# Side-chain substitutions in a minibinder for a MarR-family regulator

The target is a MarR-family DNA-binding transcriptional regulator from Pseudomonadota, possibly just one domain of it. Its binding site is mostly helical, mixing nonpolar surfaces with charged side chains and a few loops.

Target sequence: MQLSFALYGATGRVIRLHKPFLEPLGLTFPQYLVMLELFSRTPQSVGELGNALSMDTGTITPLLKRLQASGMVTRQRDLSDERRVLVDLTPEGESKRRDVWSVTEKIKAACELDEQGIIALRDTLRGLGYPRQD

Starting binder, 71 residues: EDLKKAPIKKFEERLMEGDVDPDDPEDPDNKYALRLIDADGNGDEEVSRLYFRMFLGALLIFLRGWYFFDQ

The predicted pose of the binder on its target:
């Protein structure tokens, strides 16, 4: 019970902490996560992005449509596999790379965790929900 | 049962937009979160999976952006 409440509290607080840094960029928190993932690896299929971000199709498709409408990404059917839609950054979207990464740095500073603290937290969280065995 | 599908998805959307204040006891979304925690504690596998995906996944994705890890 206390752990479940702590996870909820931490999630809510961290997401709300992002809001003042994302508003100047015109991004919502979920859009920010999509941009971070694309900056890490692009192009990706909608399915690959959904898996990387733990978002189902009903969640990620509207996000991608909004990012496309704002000129940040493209969505095109994969010529080699018509069941897949590929998502890529536009030049406008790529130009946001530095600003989006700077939000991550500002949040790290605001959380008051040093490098070892972040690594320990990540490893703890990975052990809670994503077992490695099998 | 009441906690599945449309209500949890709408709560997830508000949470991801930064509209849920876990520190405000009068926030209706905070009260809803307590119901999810209770259902998870009762061993409802579907609620447990949605709960862990929503909270834990968001935190892990946030931590993925820790750039210094690639030094």

Structures and outcomes are computed, not measured: each effect on binding is judged from a predicted complex and how its interface rates.

Each step makes substitutions in the reference, the best binder so far, and they carry forward only if the variant outranks it. Because substitutions come in pairs, an outcome belongs to both.

## 1. What do D21Y and I37V do?

Prediction: The pair is expected to hurt, so the reference stays. Binder Asp21, in a loop, lies against target Arg16, while Ile37 in binder helix 2 covers target Ser4, Phe5 and Tyr8. The variant cannot be placed reliably. Losing a negative charge beside arginine and trimming a nonpolar contact are both plausible costs.

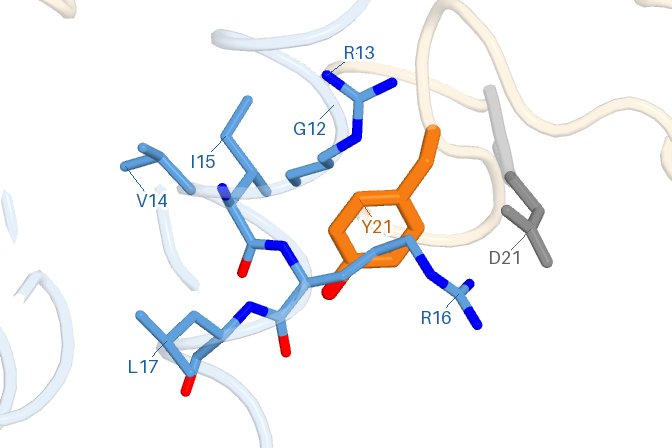
D21Y, overlaid on the earlier pose near target Arg13 and Arg16, with the old side chain gray, the new one orange and target residues blue. Only one of the repeated predictions is pictured each time, with dashes for its possible hydrogen bonds; the description keeps to bonds found in a majority of the models.

## 2. How do E17N and Y67Q fare?

Prediction: Predicted affinity is about unchanged, and neither is kept. In binder helix 1, Glu17 rests on target Thr28, which asparagine only grazes. In binder helix 3, Tyr67 has no stable partner, whereas glutamine hydrogen-bonds to target Arg122. Binder Leu60 also loses contact with target Tyr130, so gains and losses may cancel.

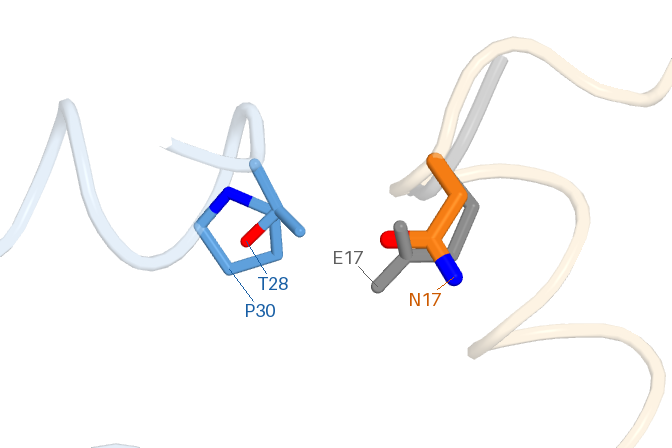
E17N beside target Thr28 and Pro30.

## 3. What follows from P22F and I37L?

Prediction: Predicted affinity decreases, and the reference stands. The binder's loop residue Pro22 sits against target Tyr8, Gly9 and Gly12. Glycines let a partner approach a helix closely, so phenylalanine may be too bulky here. Leucine also changes the branching at binder position 37, beside target Phe5. Without a dependable model of the variant, both explanations are tentative.

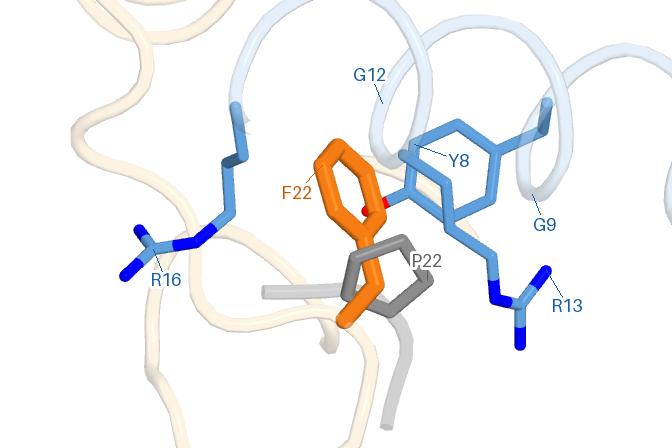
P22F with target Tyr8, Gly9 and Gly12.

## 4. What is the effect of V20K and L56V?

Prediction: Together they are expected to hurt and are set aside. Binder Val20, in the loop, touches target Tyr8, and Leu56 in binder helix 3 meets target Leu125, Leu128 and Tyr130. Lysine brings charge to one nonpolar contact, and valine shortens the other. Either could matter, but the variant's binding geometry is uncertain.

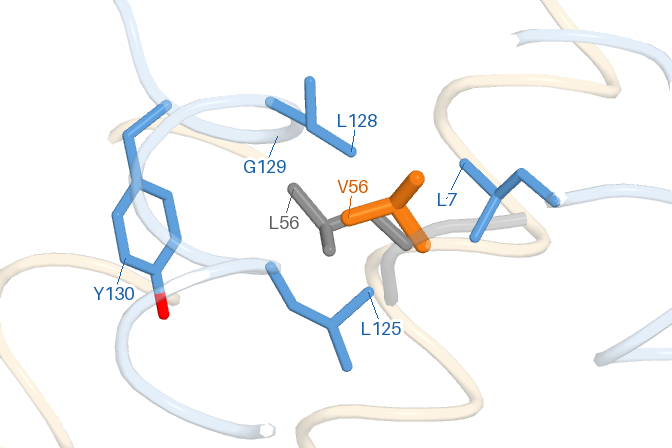
L56V near target Leu7, Leu125, Leu128 and Tyr130.

## 5. What about L56V with W66L?

Prediction: Predicted affinity increases, and this variant becomes the reference. Binder Val56 keeps target Leu125 and trades target Leu128 and Tyr130 for Leu7. Farther along helix 3, binder Leu66 retains tryptophan's contacts with target Lys108 and Ile118 and adds Thr104, although binder Leu60 loses target Tyr130. Smaller nonpolar groups may seat the helix better. Since L56V is tolerated here, V20K is the likelier liability in step 4.

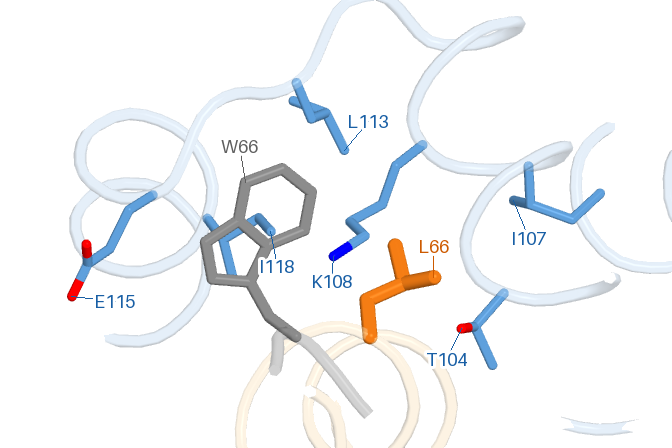
W66L among target Thr104, Lys108 and Ile118.

## 6. How does the design respond to N30V and F55M?

Prediction: Predicted affinity is much lower, so neither carries forward. Asn30 in binder helix 2 hydrogen-bonds to target Tyr8, which valine's side chain cannot do. Phe55 in binder helix 3 lies against target Leu7, Tyr8 and Thr11, where flexible methionine may be a poor replacement for a ring. No reliable complex emerges to test either idea.

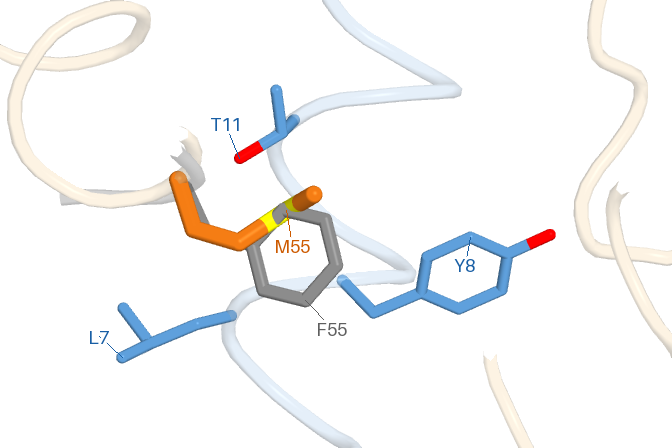
F55M beside target Leu7, Tyr8 and Thr11.

## 7. What happens with G18Q and F69N?

Prediction: The pair is expected to hurt greatly and is dropped. Binder Gly18 makes a backbone hydrogen bond with target Arg16, and Phe69, near the end of binder helix 3, touches target Leu36. The variant's placement is unresolved. Glutamine may disfavor a loop shape that glycine allows, while polar asparagine may suit the leucine poorly.

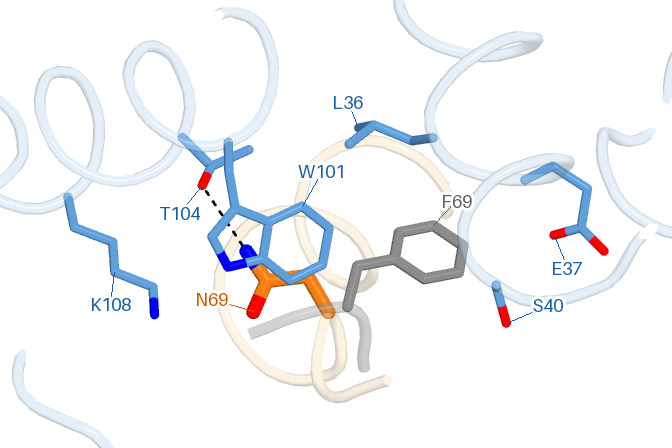
F69N near target Leu36, Ser40 and Trp101.

## 8. What do M16G and A33T change?

Prediction: Predicted affinity decreases sharply, leaving the reference in place. Met16 in binder helix 1 contacts target Phe29, and Ala33 in binder helix 2 contacts target Tyr8. Glycine removes a nonpolar side chain and may loosen its helix, while threonine may crowd the tyrosine. The model is too uncertain to show new contacts.

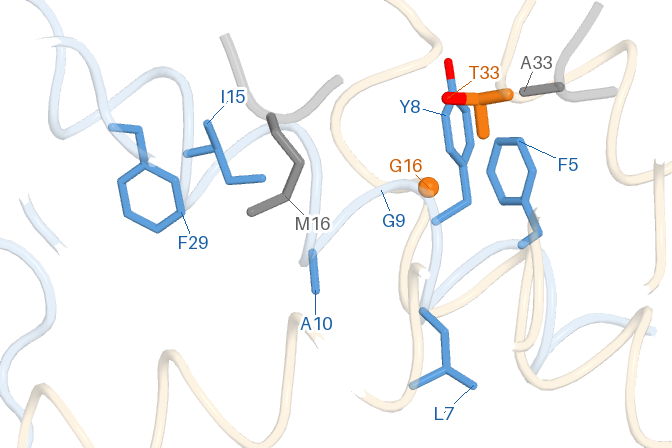
M16G and A33T, overlaid on the earlier pose, with target Tyr8 and Phe29.

## 9. How do P22S and F52N fare?

Prediction: Predicted affinity is lower, and both are discarded. Binder Pro22 fits against target Tyr8, Gly9 and Gly12, while Phe52 in binder helix 3 touches target Leu7. The variant has no trustworthy bound arrangement. Both replacements are polar and probably cover these surfaces less well, and serine also gives up proline's rigidity.

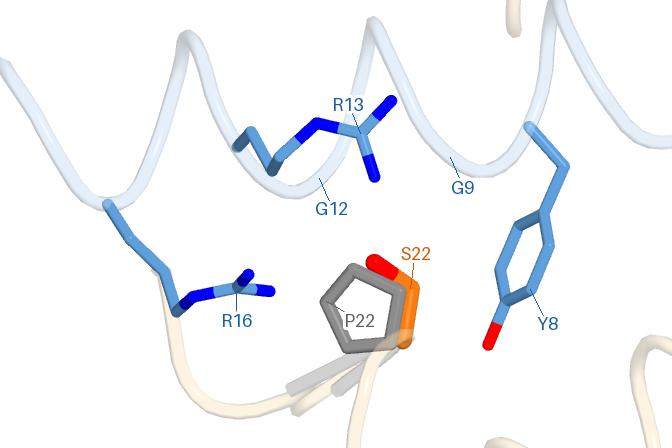
P22S beside target Tyr8, Gly9 and Gly12.

## 10. What is the effect of D19P and D23K?

Prediction: They are expected to hurt substantially, so the reference holds. In the binder loop, Asp19 forms a salt bridge with target Lys19, and Asp23 with target Arg13. Proline removes one charge and restricts the backbone, while lysine reverses the other. Lost charge pairing is a likely cause, though the variant cannot be positioned with confidence.

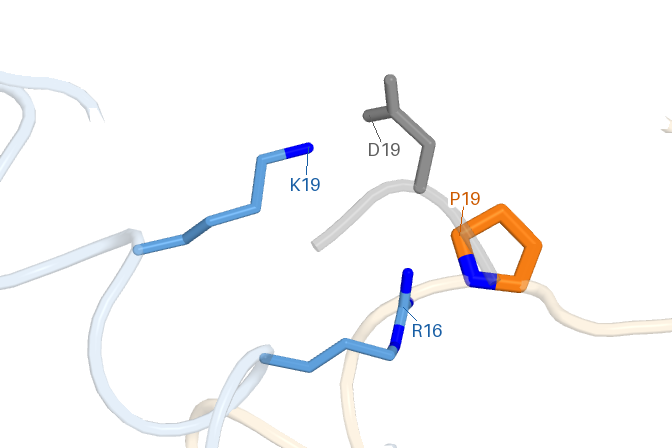
D19P, overlaid on the earlier pose, near target Arg16 and Lys19.

## 11. What follows from I37F and V56E?

Prediction: Predicted affinity stays roughly level, and the reference is retained. Binder Phe37 covers target Ser4, Phe5 and Tyr8 as isoleucine does. Binder Glu56 only brushes target Leu7 and Leu125, nonpolar partners better matched to valine. Other contacts shift both ways: binder Phe11 and Leu15 gain target Tyr8, for example, while binder Met16 loses target Phe29. These changes may offset each other.

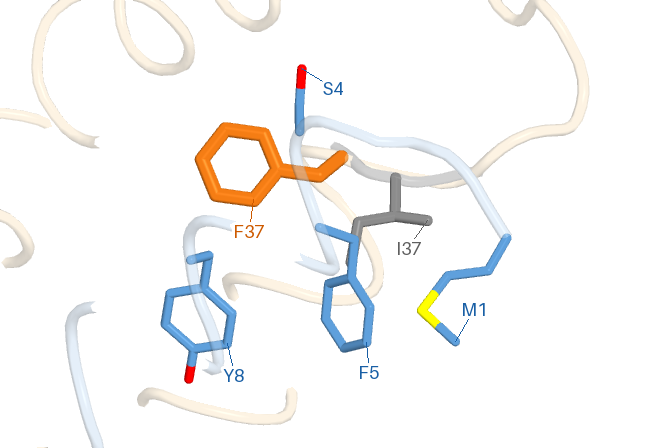
I37F with target Ser4, Phe5 and Tyr8.

## 12. What do F52L and I61R do?

Prediction: The pair is expected to help, and both enter the reference. In helix 3, binder Arg61 keeps isoleucine's contact with target Leu33 and adds hydrogen bonds to the backbone of target Leu53 and Ser54. Its nonpolar stem and polar tip seem suited to this mixed surface. Meanwhile, binder position 52 shifts from target Leu7 to Gly129, binder Phe62 gains target Leu113, and binder Asp70 loses its salt bridge with target Lys108, so arginine cannot take sole credit.

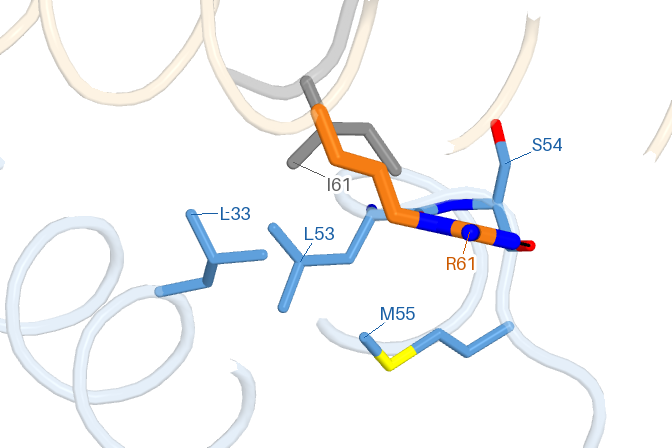
I61R near target Leu33, Leu53 and Ser54.

## 13. What happens with P22W and R61V?

Prediction: Predicted affinity is far lower, and neither is adopted. Tryptophan may not fit where binder Pro22 approaches target Gly9 and Gly12. Valine cannot reproduce the hydrogen bonds from binder Arg61 to the backbone of target Leu53 and Ser54. These causes are inferred from the reference, since the variant yields no convincing complex.

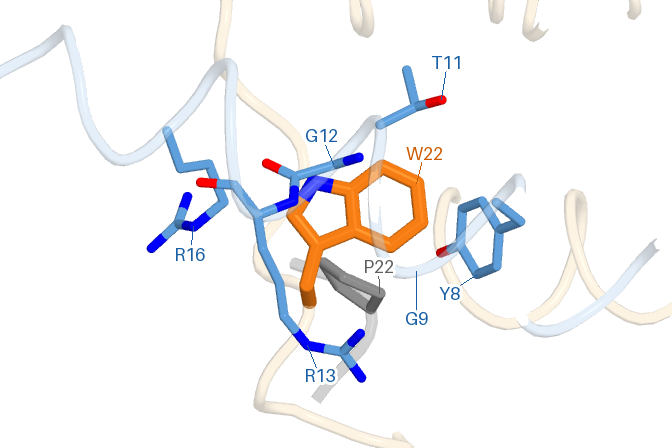
P22W, overlaid on the earlier pose, with target Tyr8, Gly9 and Gly12.

## 14. How does the design respond to G41D and Y51F?

Prediction: Predicted affinity is higher, making this the new reference. Binder Gly41, in a loop, only skims target Met1, and Tyr51 in binder helix 3 hydrogen-bonds to target Ser4. Neither replacement holds a stable target contact. Binder Gly18 gains a backbone hydrogen bond with target Lys19, but some packing against target Ala10 and Thr11 disappears. The contacts do not readily explain the gain.

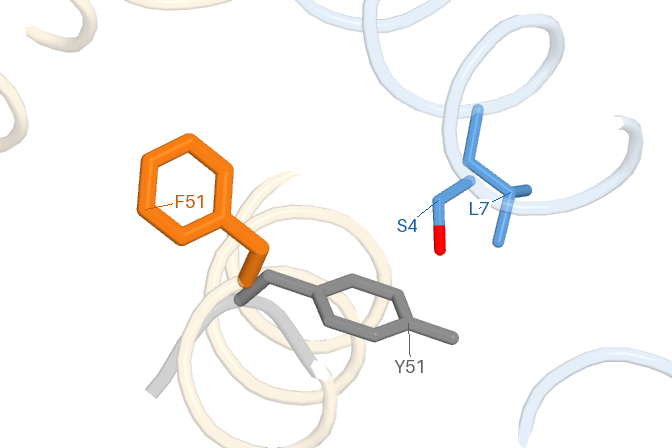
Y51F beside target Ser4 and Leu7.

## 15. What do F11I and F68M change?

Prediction: Predicted affinity decreases markedly, and both are left behind. In binder helix 1, Phe11 touches target Tyr8, a contact isoleucine loses. In binder helix 3, Met68 reaches target Leu36 and Glu37 as well as phenylalanine's partner, Ser40. However, backbone hydrogen bonds vanish between binder Gly18 and target Lys19, and between binder Phe55 and target Thr11. Losses along the target's first helix may outweigh methionine's extra reach.

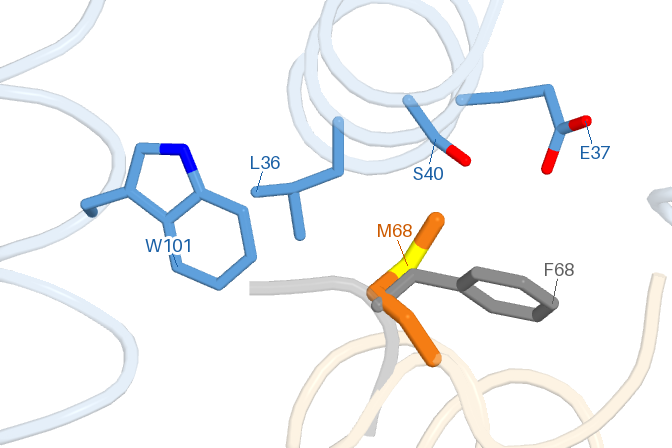
F68M among target Leu36, Glu37 and Ser40.

## 16. How do L52F and G65A fare?

Prediction: Together they are expected to help, and both carry forward. Binder Leu52 only grazes target Leu3, Leu7 and Leu128. The restored phenylalanine rests against these and target Gly129, Tyr130 and Pro131, suggesting that a ring fills the space better. Binder Ala65, like glycine, makes only light contact near target Leu33, but may stabilize helix 3. Binder Asp70 also regains its salt bridge with target Lys108.

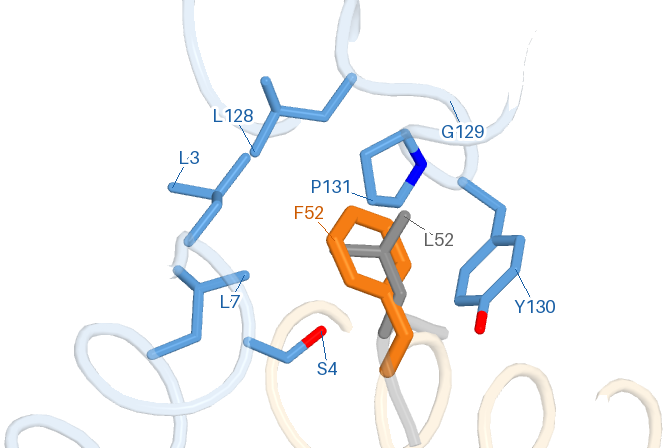
L52F with target Leu3, Leu7, Leu128 and Tyr130.

## 17. What is the effect of A33T and F68Y?

Prediction: Predicted affinity is lower, so the reference is unchanged. Binder Thr33 still touches target Tyr8, as alanine does, while binder Tyr68 loses phenylalanine's contact with target Ser40. That loss may contribute, as may threonine's weaker preference for helices. A33T also appears in the unfavorable pair of step 8, but neither step isolates it.

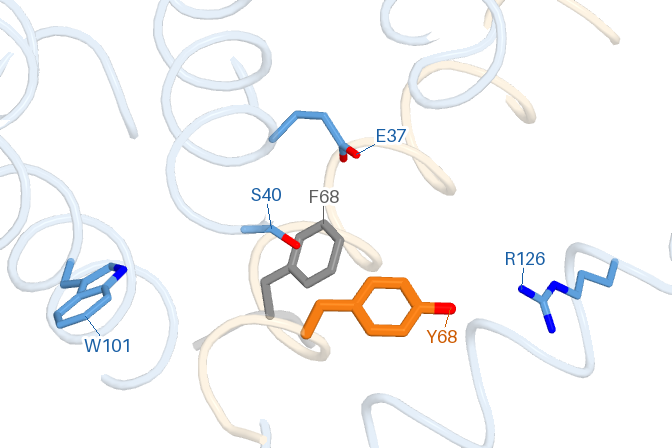
F68Y near target Glu37, Ser40 and Trp101.

## 18. What follows from L15G and D29N?

Prediction: The pair is expected to hurt severely and is not kept. Leu15 in binder helix 1 rests on target Thr11, whereas Asp29 in binder helix 2 scarcely reaches target Tyr8. Glycine removes the packing side chain and may destabilize its helix. The variant's position is uncertain, and the lost aspartate charge could matter too.

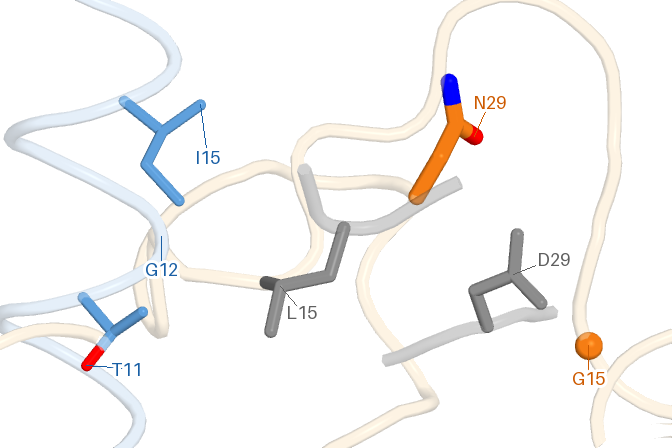
L15G and D29N, overlaid on the earlier pose, with target Thr11, Gly12 and Ile15.

## The best design

The reference from step 16 ranks highest, with predicted affinity far above that of the start. It carries G41D, Y51F, L56V, I61R, G65A and W66L, with position 52 back at phenylalanine.

Final binder: EDLKKAPIKKFEERLMEGDVDPDDPEDPDNKYALRLIDADDNGDEEVSRLFFRMFVGALLRFLRALYFFDQ

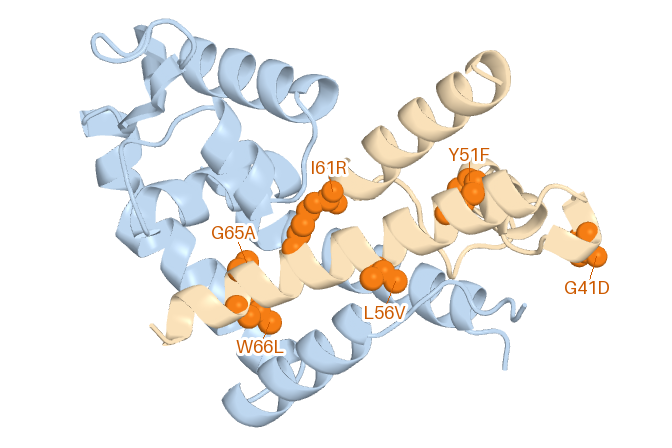
The final complex, with the target pale blue, the binder pale orange and side chains that differ from the start as orange spheres.

## What this target wants from a binder

The predictions favor a largely nonpolar face on binder helix 3, built from Phe52, Phe55, Val56, Leu59, Leu60, Phe62, Leu63 and Leu66. A ring appears to suit position 52, and modest aliphatic side chains suit 56 and 66. Alongside this face, binder Arg61 bonds to the target backbone, binder Arg64 pairs with target Glu37, and binder Asp70 with target Lys108. Several of these positions are never varied, so their roles rest on modelled contacts alone.

Along the target's first helix, the predictions favor a binder loop with flexible Gly18, compact Pro22, and aspartates at 19, 21 and 23 facing target Lys19, Arg16 and Arg13. Binder Val20, Ala33 and Ile37 give target Tyr8 nonpolar neighbors, and binder Asn30 supplies a hydrogen bond. Binder Leu15 and Met16 add nonpolar contacts from helix 1.

With the caution that every result comes from a pair, the predictions argue against replacing binder Pro22, removing the loop's negative charges, putting glycine at binder positions 15 or 16, or placing polar side chains at binder positions 20, 52 or 69.